# Study Guide: An Antibody Fv Against the Heme-Degrading Monooxygenase HmoA

The target is HmoA, a heme-degrading monooxygenase from Streptomycetaceae; the sequence shown may be one domain of it. Enzymes of this kind break down heme. The binder is an antibody Fv, a paired heavy and light variable domain.

Target sequence: MVLEIAAMEIRAGAEDEFTAAYAEVRRSVLTHPGVHEIRLVRGVESTSRFMLLVEWEDVSTHEKFRQSEQFQTWRWTLAPYLAAPSQGEHYRDV

Starting binder: VH: DVQLQESGPSLVKPSQTLSLTCSVTGDSVDNNAWSWIRKFPGNRLEYMGYVHHRNAALYNPSLKSRISITRDTSKNQYYLDLNSVTTEDTATYYCANGELYYWGQGTLVTVSA VL: DIVLTQSPATLSVTPGNSVSLSCRASQSVESDLHWYQQKSHESPRLLIKAADILASGIPSRFSGSGSGTDFTLSINSVETEDFGMYFCQQLYDLIVTFGGGTKLEIK

Modelled complex:
């Protein structure tokens, strides 16, 4: 199990539509083989900053997902709301 | 089977707006994303941007402020508007789906006085 | 932007021989590298998706390999209908970029 963490900066004023767009596409990610959990959390101090958290079986499962139609729908749907490019990294418990 | 067809003017004067239409059959413009690409003389391809099913768009930063991609679901069409064109915008313009698996035939647009 | 550099710019080949076309990315695109063919007066046609997956309807003489930054399109036993332009394209970044192309021409 690895945890993907990605900071997502949302354009000011686009936060509600971003959240609605995320709600639309999250189910298809959660049902992909090898996805254990997906969460999106919103900053309290920085209300346009969000953090995406995805538990993958392993890094190769995430790489396989990136080749799917579900991934393309995910990023086309969400990218217009971003103020800056977003990159995720994988972590393990210590 | 998805088919895309570009239409619009073949000649546009500098400083005008280039406006193109893509007609889609075999799929709905309400699904996923729909793109515009252009090919310059000399075979250089440039991705211009897309509009998606929630009617938001993402544009190549090199074109921002000049480009608009919109759609009309009742006609199953989507559109390119490129403002303030120059001779450097002379290219063959293609519409394509988001993955770029299906392309239109392309339309040559010449920007000339 | 992710720059894709294709080499050679032109490749002359006698039909029946095999060729390899190179695409090098300025940073890793993992396996999100796709290959297109464009013949004269035609639109681009997808050949290979995700570095090594043959697109539907494409002859098995086409194959792709590579990951990260270095990618190869191979054509085994080139046929006369294979002459034209070949482009690589990355879909790793949302702003898609294309290589400059390789022209495959008859020797």
């Amino acid at each position: 199990m690895v945890l993907e963490i990605a900071a997502m900066e949302i354009r000011a004023g686009a936060e509600d539509e971003f959240t609605a767009a995320y709600a639309e596409v999250r189910r298809s990610v959660l049902t992909h083989p090898g996805v254990h959990e997906i969460r999106l959390v919103r900053g309290v101090e920085s209300t346009s900053r969000f953090m995406l958290l995805v538990e993958w079986e392993d890094v190769s499962t995430h790489e396989k997902f990136r080749q799917s139609e579900q991934f393309q729908t995910w990023r086309w749907t969400l990218a217009p709301y971003l103020a800056a490019p977003s990159q995720g990294e994988h972590y393990r418990d210590v | 089977d998805v088919q895309l067809q570009e239409s619009g003017p073949s000649l546009v004067k500098p400083s005008q707006t280039l406006s193109l239409t893509c007609s889609v059959t075999g799929d709905s413009v309400d699904n996923n994303a729909w793109s515009w690409i252009r090919k310059f003389p000399g075979n250089r391809l440039e991705y211009m941007g897309y509009v998606h099913h929630r009617n938001a768009a993402l544009y190549n930063p090199s074109l921002k402020s000049r480009i608009s991609i919109t759609r009309d679901t009742s006609k199953n069409q989507y559109y390119l508007d490129l403002n303030s064109v120059t001779t450097e915008d002379t290219a063959t313009y293609y519409c394509a789906n988001g993955e770029l698996y299906y392309w239109g035939q392309g339309t040559l647009v010449t920007v000339s006085a | 932007d992710i720059v894709l550099t294709q080499s050679p710019a032109t490749l002359s080949v006698t039909p029946g021989n095999s060729v390899s076309l190179s695409c090098r990315a300025s940073q890793s695109v993992e396996s999100d590298l796709h290959w297109y063919q464009q013949k004269s007066h035609e639109s681009p046609r997808l050949l290979i998706k995700a570095a090594d997956i043959l697109a539907s309807g494409i002859p098995s003489r086409f194959s792709g390999s590579g990951s990260g930054t270095d990618f190869t399109l191979s054509i085994n036993s080139v046929e006369t209908e294979d002459f034209g332009m070949y482009f690589c394209q990355q879909l790793y970044d949302l702003i898609v970029t294309f290589g400059g192309g390789t022209k495959l021409e008859i020797k």

Residues are numbered sequentially along each chain. The prefixes H: and L: mark the binder's heavy and light chains; residues without a prefix belong to the target.

The site is mostly helical. One stretch runs from R66 to Y81, E17 to E24 lie on another helix, and a loop from L82 to Q87 borders the site. It offers a large aromatic surface at W76, nonpolar ground at A79 and P80, acids at E17, E24 and E69, and bases at R66 and R75. In the starting model, H:Y50 hydrogen-bonds to the backbone of W76, H:R54 forms salt bridges with E17 and E24, and L:E30 pairs with R66.

Both the structures and the binding outcomes here are computed; nothing has been measured. Each design is compared with the baseline, meaning the best design so far.

## H:A33L with H:H52T

Problem: Should the design with H:A33L in CDR-H1 and H:H52T in CDR-H2 go into the affinity-maturation round?

Solution: Yes; the pair is predicted to boost binding, and it becomes the new baseline. H:A33 already packs against W76, and leucine keeps that contact. H:H52 gives up a side-chain hydrogen bond to the backbone of T77 and packing on T77 and P80; threonine touches this area only lightly. A plausible reason for the gain is leucine's larger nonpolar surface against W76, but the two substitutions are not separated.

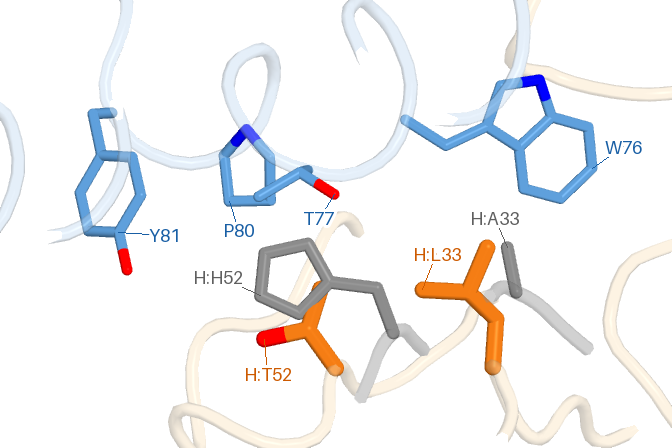
H:A33L and H:H52T near W76, T77 and P80, with old side chains gray, new ones orange and target residues blue. Dashes in these pictures mark polar contacts in a single prediction; the text goes by what most predictions agree on, which may be fewer bonds.

## H:L33A with H:E99R

Problem: What happens to predicted binding when H:L33A in CDR-H1 joins H:E99R in CDR-H3?

Solution: It likely stays put, and the baseline is kept. Alanine leaves only a faint contact with W76, where leucine packs. H:E99 makes little contact, whereas arginine forms a salt bridge with E69, hydrogen-bonds to that residue's backbone and to T73, and packs on E69 and W76. The new polar contacts may be offsetting the lost nonpolar one.

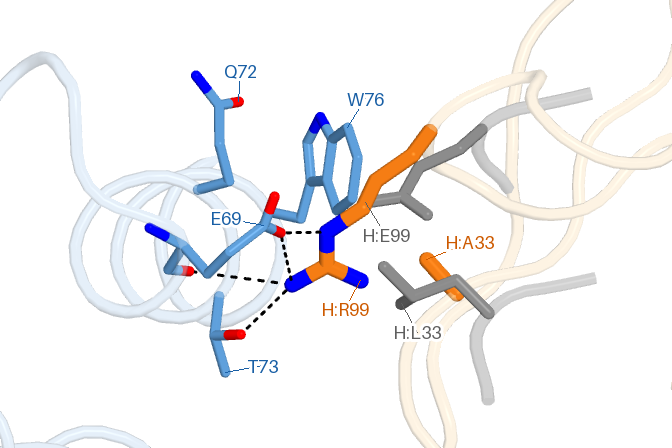
H:L33A and H:E99R shown with E69, Q72, T73 and W76.

## H:L33I with L:L94F

Problem: Is the design with H:L33I in CDR-H1 and L:L94F in CDR-L3 predicted to bind less well than the baseline?

Solution: No, comparable binding is predicted, so neither substitution is carried forward. H:I33 still packs on W76, as expected of another branched nonpolar side chain. L:F94 stays against A79 and reaches P85, but leaves R75 and W76. One set of nonpolar contacts largely replaces another.

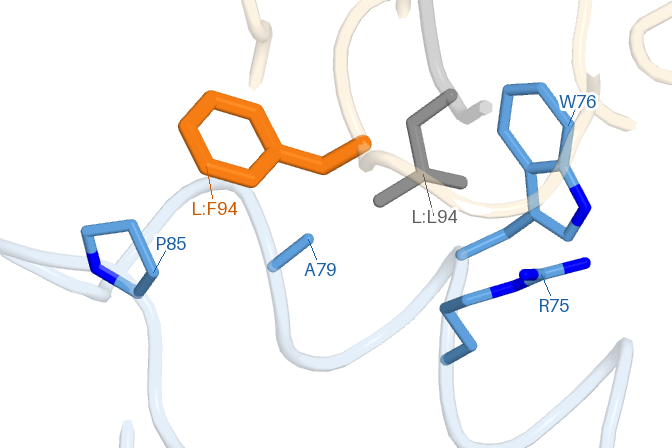
L:L94F shown with R75, W76, A79 and P85.

## H:Y50T with L:Y92F

Problem: Should I expect H:Y50T in CDR-H2, together with L:Y92F in CDR-L3, to boost binding?

Solution: No, expect a predicted decline; the baseline stands. H:Y50 hydrogen-bonds through its side chain to the backbone of W76 and packs on W76 and P80. Threonine keeps only the W76 packing. L:F92 retains the backbone hydrogen bond to R75 that L:Y92 makes. The contacts point towards the loss at H:50, though the pair is tested only together.

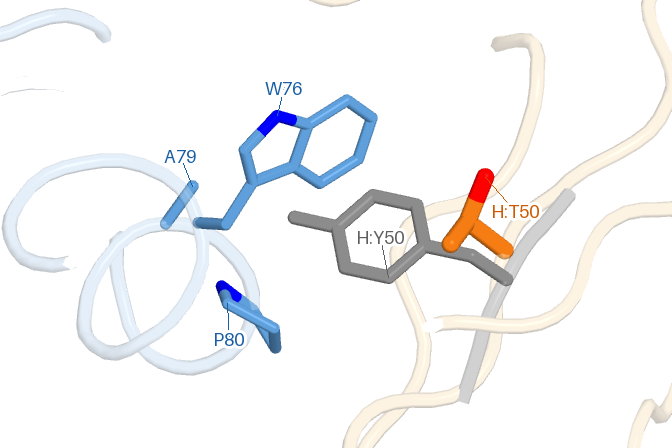
H:Y50T shown with W76, A79 and P80.

## H:Y50H with L:L91M

Problem: We are deciding which designs to keep, so should the one with H:Y50H in CDR-H2 and L:L91M in CDR-L3 be expected to bind worse than the baseline?

Solution: No, about the same is predicted, and the baseline does not change. Histidine loses tyrosine's packing on P80 but preserves the hydrogen bond to the backbone of W76 and the packing there. L:M91 keeps both the backbone hydrogen bond to R75 and the contact with W76. Histidine is also aromatic and polar, which may be why it is tolerated.

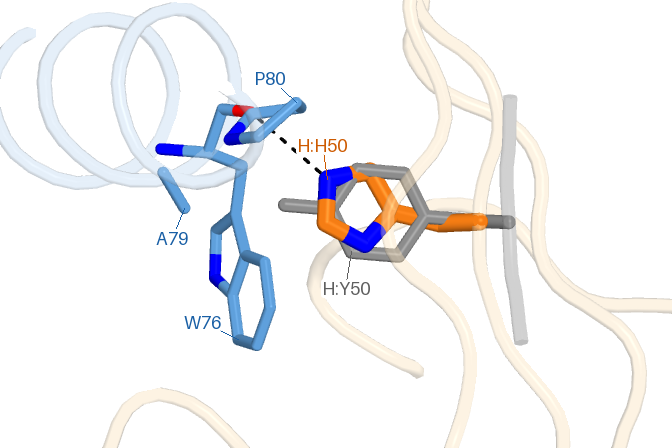
H:Y50H shown with W76, A79 and P80.

## H:G98W with H:E99I

Problem: Should the design with neighbouring CDR-H3 substitutions H:G98W and H:E99I go into the affinity-maturation round?

Solution: No; the pair is predicted to undermine binding, and the baseline is retained. H:G98 only brushes W76, while tryptophan packs on Q72, T73 and W76. H:E99 also has just a light contact with W76, and isoleucine has a similarly light one with E69. More packing accompanies a worse prediction, so the contacts do not explain this result.

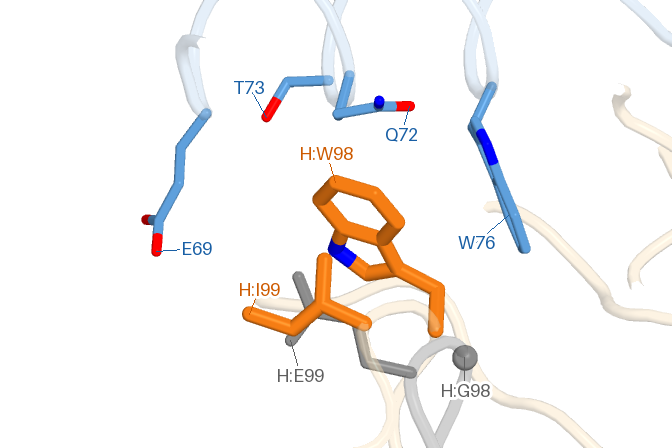
H:G98W and H:E99I shown with E69, Q72, T73 and W76.

## L:Y92R with L:L94F

Problem: What happens to predicted binding when CDR-L3 carries L:Y92R and L:L94F?

Solution: It likely stays put, leaving the baseline in place. L:Y92 loses its backbone hydrogen bond to R75, and the new arginine sits near R66, a like charge. L:F94 keeps R75 and A79 but exchanges W76 for L82. Elsewhere, L:D32 gains a salt bridge with R75, which may help balance the unfavorable charge pairing.

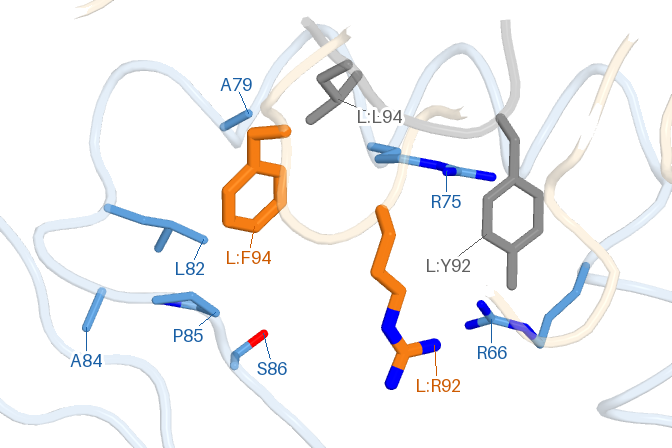
L:Y92R and L:L94F shown with R66, R75, A79 and L82.

## L:L91I with L:L94W

Problem: Is the design with L:L91I and L:L94W, both in CDR-L3, predicted to bind less well than the baseline?

Solution: No, comparable binding is predicted, and the baseline remains. L:I91 keeps the backbone hydrogen bond to R75 but not the packing on W76. L:L94 packs on R75, W76 and A79; tryptophan merely grazes A79. L:D32 gains a salt bridge with R66, a possible compensation for the lost packing.

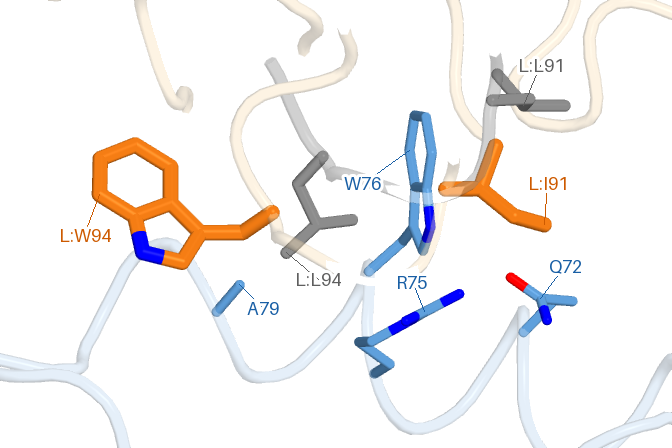
L:L91I and L:L94W shown with Q72, R75, W76 and A79.

## H:A57V with L:D52N

Problem: Should I expect H:A57V in CDR-H2 and L:D52N in CDR-L2 to boost binding?

Solution: Yes, a boost is predicted, and both substitutions enter the baseline. Position H:57 has slight contact with P80 before and after, and L:52 has no stable contact in either model. Changes appear elsewhere: L:D32 pairs with R66, L:I53 packs on Q67, and L:Y92 exchanges its backbone hydrogen bond to R75 for one to Q87. L:L94 also leaves R75. The substituted residues' own contacts do not explain the gain.

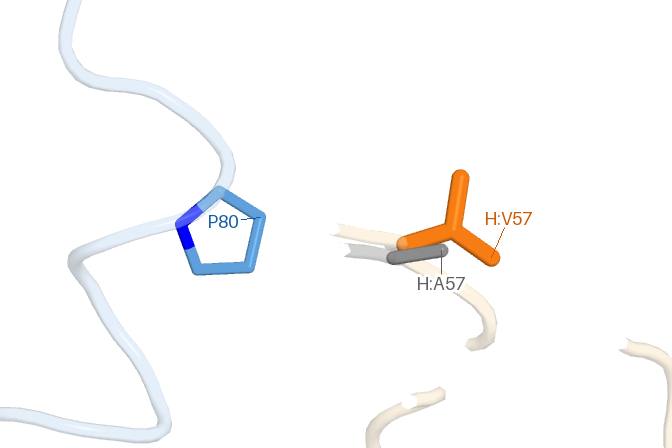
H:A57V shown with P80.

## H:R54K with H:V57A

Problem: We are deciding which designs to keep, so should the one with H:R54K and H:V57A, both in CDR-H2, be expected to bind worse than the baseline?

Solution: Yes, far worse is predicted, so the baseline keeps H:R54 and H:V57. Arginine packs on A20 and A21 and forms a salt bridge with E24. Lysine retains the charge pairing but loses both alanines. H:A57, like valine, only skims P80. L:L94 also loses A84 and P85. Lysine's missing contacts are a likely contributor, but the reversal at H:57 comes with it.

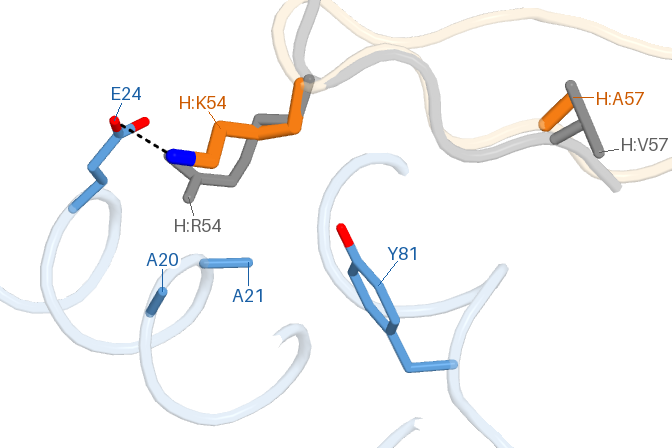
H:R54K and H:V57A shown with A20, A21, E24 and Y81.

## H:L58W with L:L91Q

Problem: Should the design with H:L58W in CDR-H2 and L:L91Q in CDR-L3 go into the affinity-maturation round?

Solution: No; the pair is predicted to undermine binding and is not carried forward. H:L58 packs on P80, whereas tryptophan has only light contact with A79 and P80. L:Q91 keeps the backbone hydrogen bond to R75 and the packing on W76. The salt bridge between L:D32 and R66 disappears. Poorer accommodation of the bulky tryptophan may contribute.

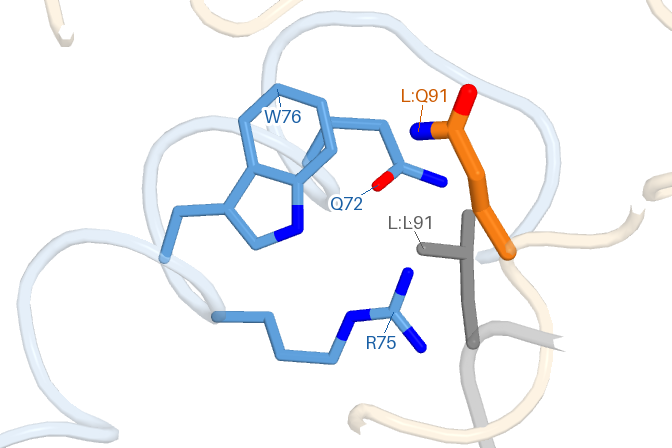
L:L91Q shown with Q72, R75 and W76.

## H:V57L with L:D93Y

Problem: What happens to predicted binding when H:V57L in CDR-H2 is paired with L:D93Y in CDR-L3?

Solution: It likely stays put, and the baseline is unchanged. H:L57 has the same light contact with P80 as valine. L:D93 only brushes P85, while tyrosine packs there. L:A50, through its backbone, and L:N52 both gain hydrogen bonds to Q67. These added contacts bring no predicted gain, and the model does not show why.

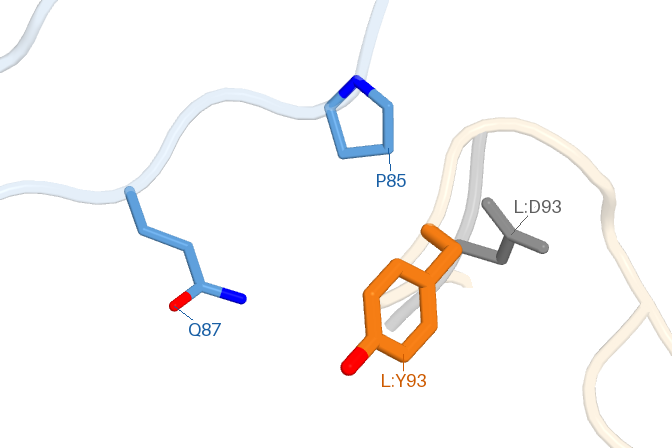
L:D93Y shown with P85 and Q87.

## H:Y50I with L:L94F

Problem: Is the design with H:Y50I in CDR-H2 and L:L94F in CDR-L3 predicted to bind less well than the baseline?

Solution: Yes, far worse binding is predicted, and the baseline stands. Isoleucine packs on W76 but loses tyrosine's hydrogen bond to that residue's backbone and its contact with P80. L:F94 keeps P85 and gains A79 while leaving L82 and A84. Isoleucine's nonpolar side chain cannot replace the hydrogen bond, a likely part of the loss, though the pair is not separated.

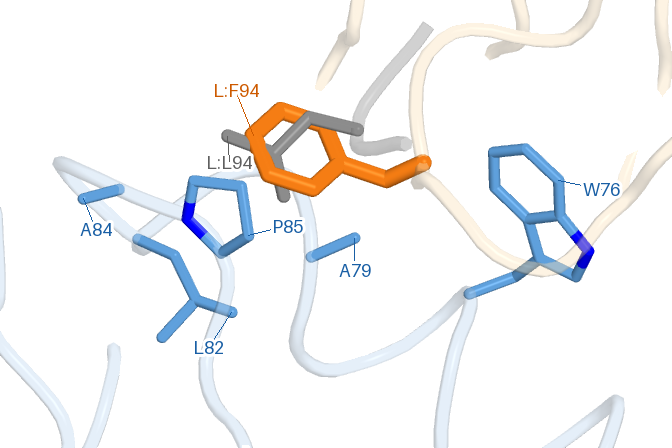
L:L94F shown with W76, A79, L82, A84 and P85.

## H:T52M with H:R54I

Problem: Should I expect H:T52M and H:R54I, both in CDR-H2, to boost binding?

Solution: No, expect a large predicted decline; neither is adopted. H:T52 has light contacts with W76, T77 and P80, while H:R54 packs on A20 and A21 and pairs with E24. The placement of both new side chains is too uncertain to read their contacts. Still, isoleucine has no charge with which to answer E24, a probable contributor.

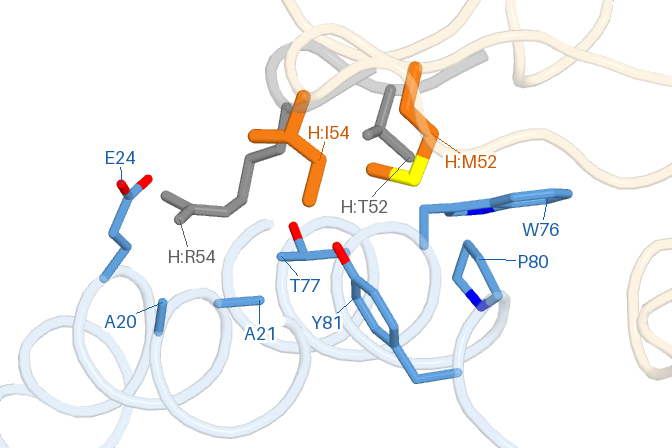
H:T52M and H:R54I shown with A20, A21, E24, W76, T77 and P80.

## H:E99P with L:Y92H

Problem: We are deciding which designs to keep, so should the one with H:E99P and L:Y92H, in CDR-H3 and CDR-L3, be expected to bind worse than the baseline?

Solution: No, it is predicted to bind better, and both substitutions join the baseline. H:E99 packs on Q72 but sits near E69, another acid; proline packs on W76 instead. L:Y92 loses its contacts with Q87, and histidine only lightly meets R66. H:Y101 now hydrogen-bonds to E69 and packs on it. Relief of the like-charge clash may help, although H:E99I also removes that charge and its design fares worse alongside H:G98W.

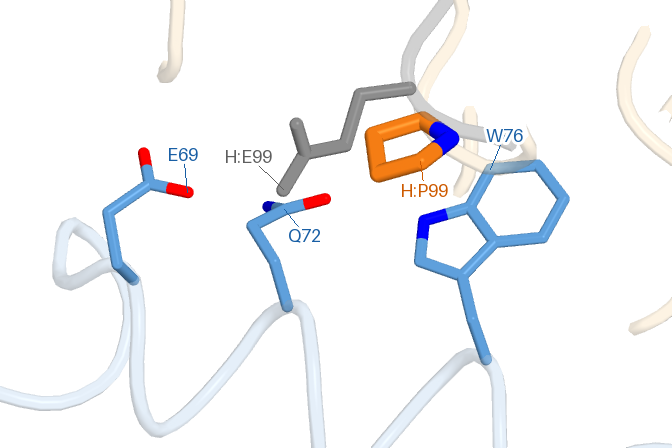
H:E99P shown with E69, Q72 and W76.

## H:T52N with L:A50P

Problem: Should the design with H:T52N in CDR-H2 and L:A50P in CDR-L2 go into the affinity-maturation round?

Solution: No; the pair is predicted to undermine binding, so the baseline holds. H:N52 gains a side-chain hydrogen bond to the backbone of W76. L:A50, however, loses its backbone hydrogen bond to Q67 and its packing there once it becomes proline. The salt bridge between L:K49 and E69 also goes, as does L:N52's hydrogen bond to Q67. Losses on the light-chain side probably outweigh the heavy-chain gain.

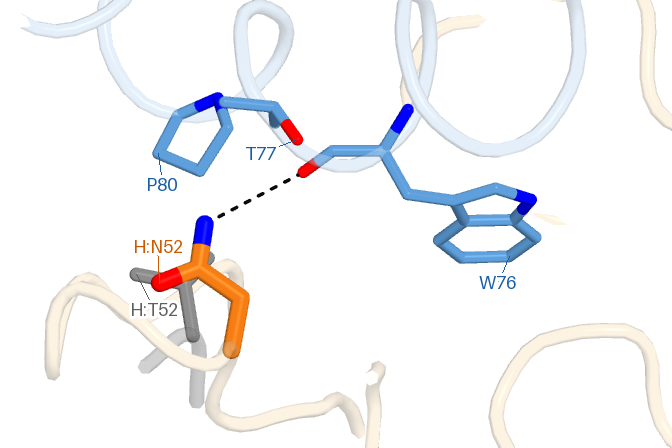
H:T52N shown with W76, T77 and P80.

## H:R54K with H:G98L

Problem: What happens to predicted binding when H:R54K in CDR-H2 is combined with H:G98L in CDR-H3?

Solution: It likely goes down, and the baseline is kept. H:R54 pairs with E17 and E24 and packs on A20 and A21; lysine keeps only E24 and A21. H:L98 packs on W76, but H:Y47 leaves that residue and H:L58 leaves P80. Lysine's reduced contacts may matter, with H:G98L an unseparated second suspect.

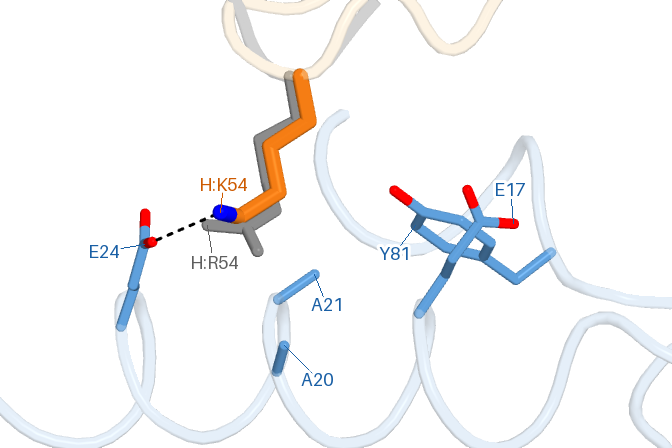
H:R54K shown with E17, A20, A21, E24 and Y81.

## H:L58M with H:G98L

Problem: Is the design with H:L58M in CDR-H2 and H:G98L in CDR-H3 predicted to bind less well than the baseline?

Solution: Yes, worse binding is predicted, and the baseline is unchanged. H:M58 packs on A79 and P80 just as leucine does. H:L98 gains W76, but H:Y47 and H:P99 lose it, and L:N52 loses its hydrogen bond to Q67. The larger side chain at H:98 may disturb its neighbours' contacts with W76.

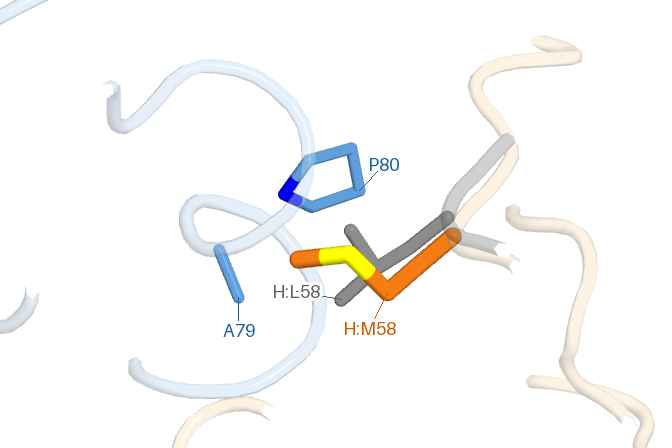
H:L58M shown with A79 and P80.

## The best design

The overall best is the design that introduces H:E99P and L:Y92H, on top of H:A33L, H:H52T, H:A57V and L:D52N. Its predicted binding is far better than the start's.

Final binder: VH: DVQLQESGPSLVKPSQTLSLTCSVTGDSVDNNLWSWIRKFPGNRLEYMGYVTHRNAVLYNPSLKSRISITRDTSKNQYYLDLNSVTTEDTATYYCANGPLYYWGQGTLVTVSA VL: DIVLTQSPATLSVTPGNSVSLSCRASQSVESDLHWYQQKSHESPRLLIKAANILASGIPSRFSGSGSGTDFTLSINSVETEDFGMYFCQQLHDLIVTFGGGTKLEIK

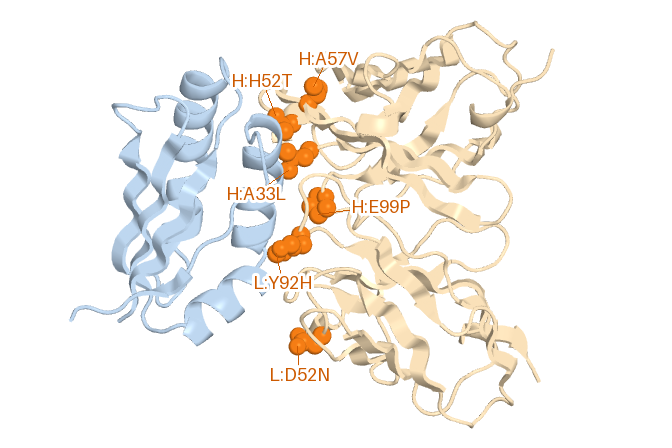
The whole final complex, target pale blue and binder pale orange, with side chains that differ from the start as orange spheres.

## What this target wants from a binder

The predictions favor a nonpolar side chain at H:33 against W76: leucine serves well, and isoleucine looks comparable. At H:50, they favor an aromatic side chain that also hydrogen-bonds to the backbone of W76. Tyrosine and histidine do both; the designs with threonine or isoleucine are predicted to fare worse.

H:54 favors arginine, which reaches the acids E17 and E24 and packs on A20 and A21. Every design replacing it is predicted to decline, even with lysine, though always alongside another substitution. At H:58, leucine suits A79 and P80. Methionine keeps those contacts, so its design's predicted decline cannot be pinned on it.

In CDR-H3, keeping glycine at H:98 is the cautious choice, since every design with a larger residue there is predicted to weaken. At H:99, proline appears in the best design, and arginine can pair with E69; an acid there faces a like charge.

On the light chain, the final model places acids L:E30 and L:D32 opposite R66, L:K49 opposite E69, and L:A50, L:N52 and L:I53 around Q67. Proline at L:50 is best avoided, with the caution that it is tested only with H:T52N. L:91 holds R75 through its backbone, so its side chain has some freedom. L:94 favors nonpolar contact with A79 and the L82 to P85 loop, and phenylalanine there is often neutral.

Above all, the predictions favor protecting the W76 contacts and the charge pairs before adding bulk: extra packing alone does not reliably improve a design.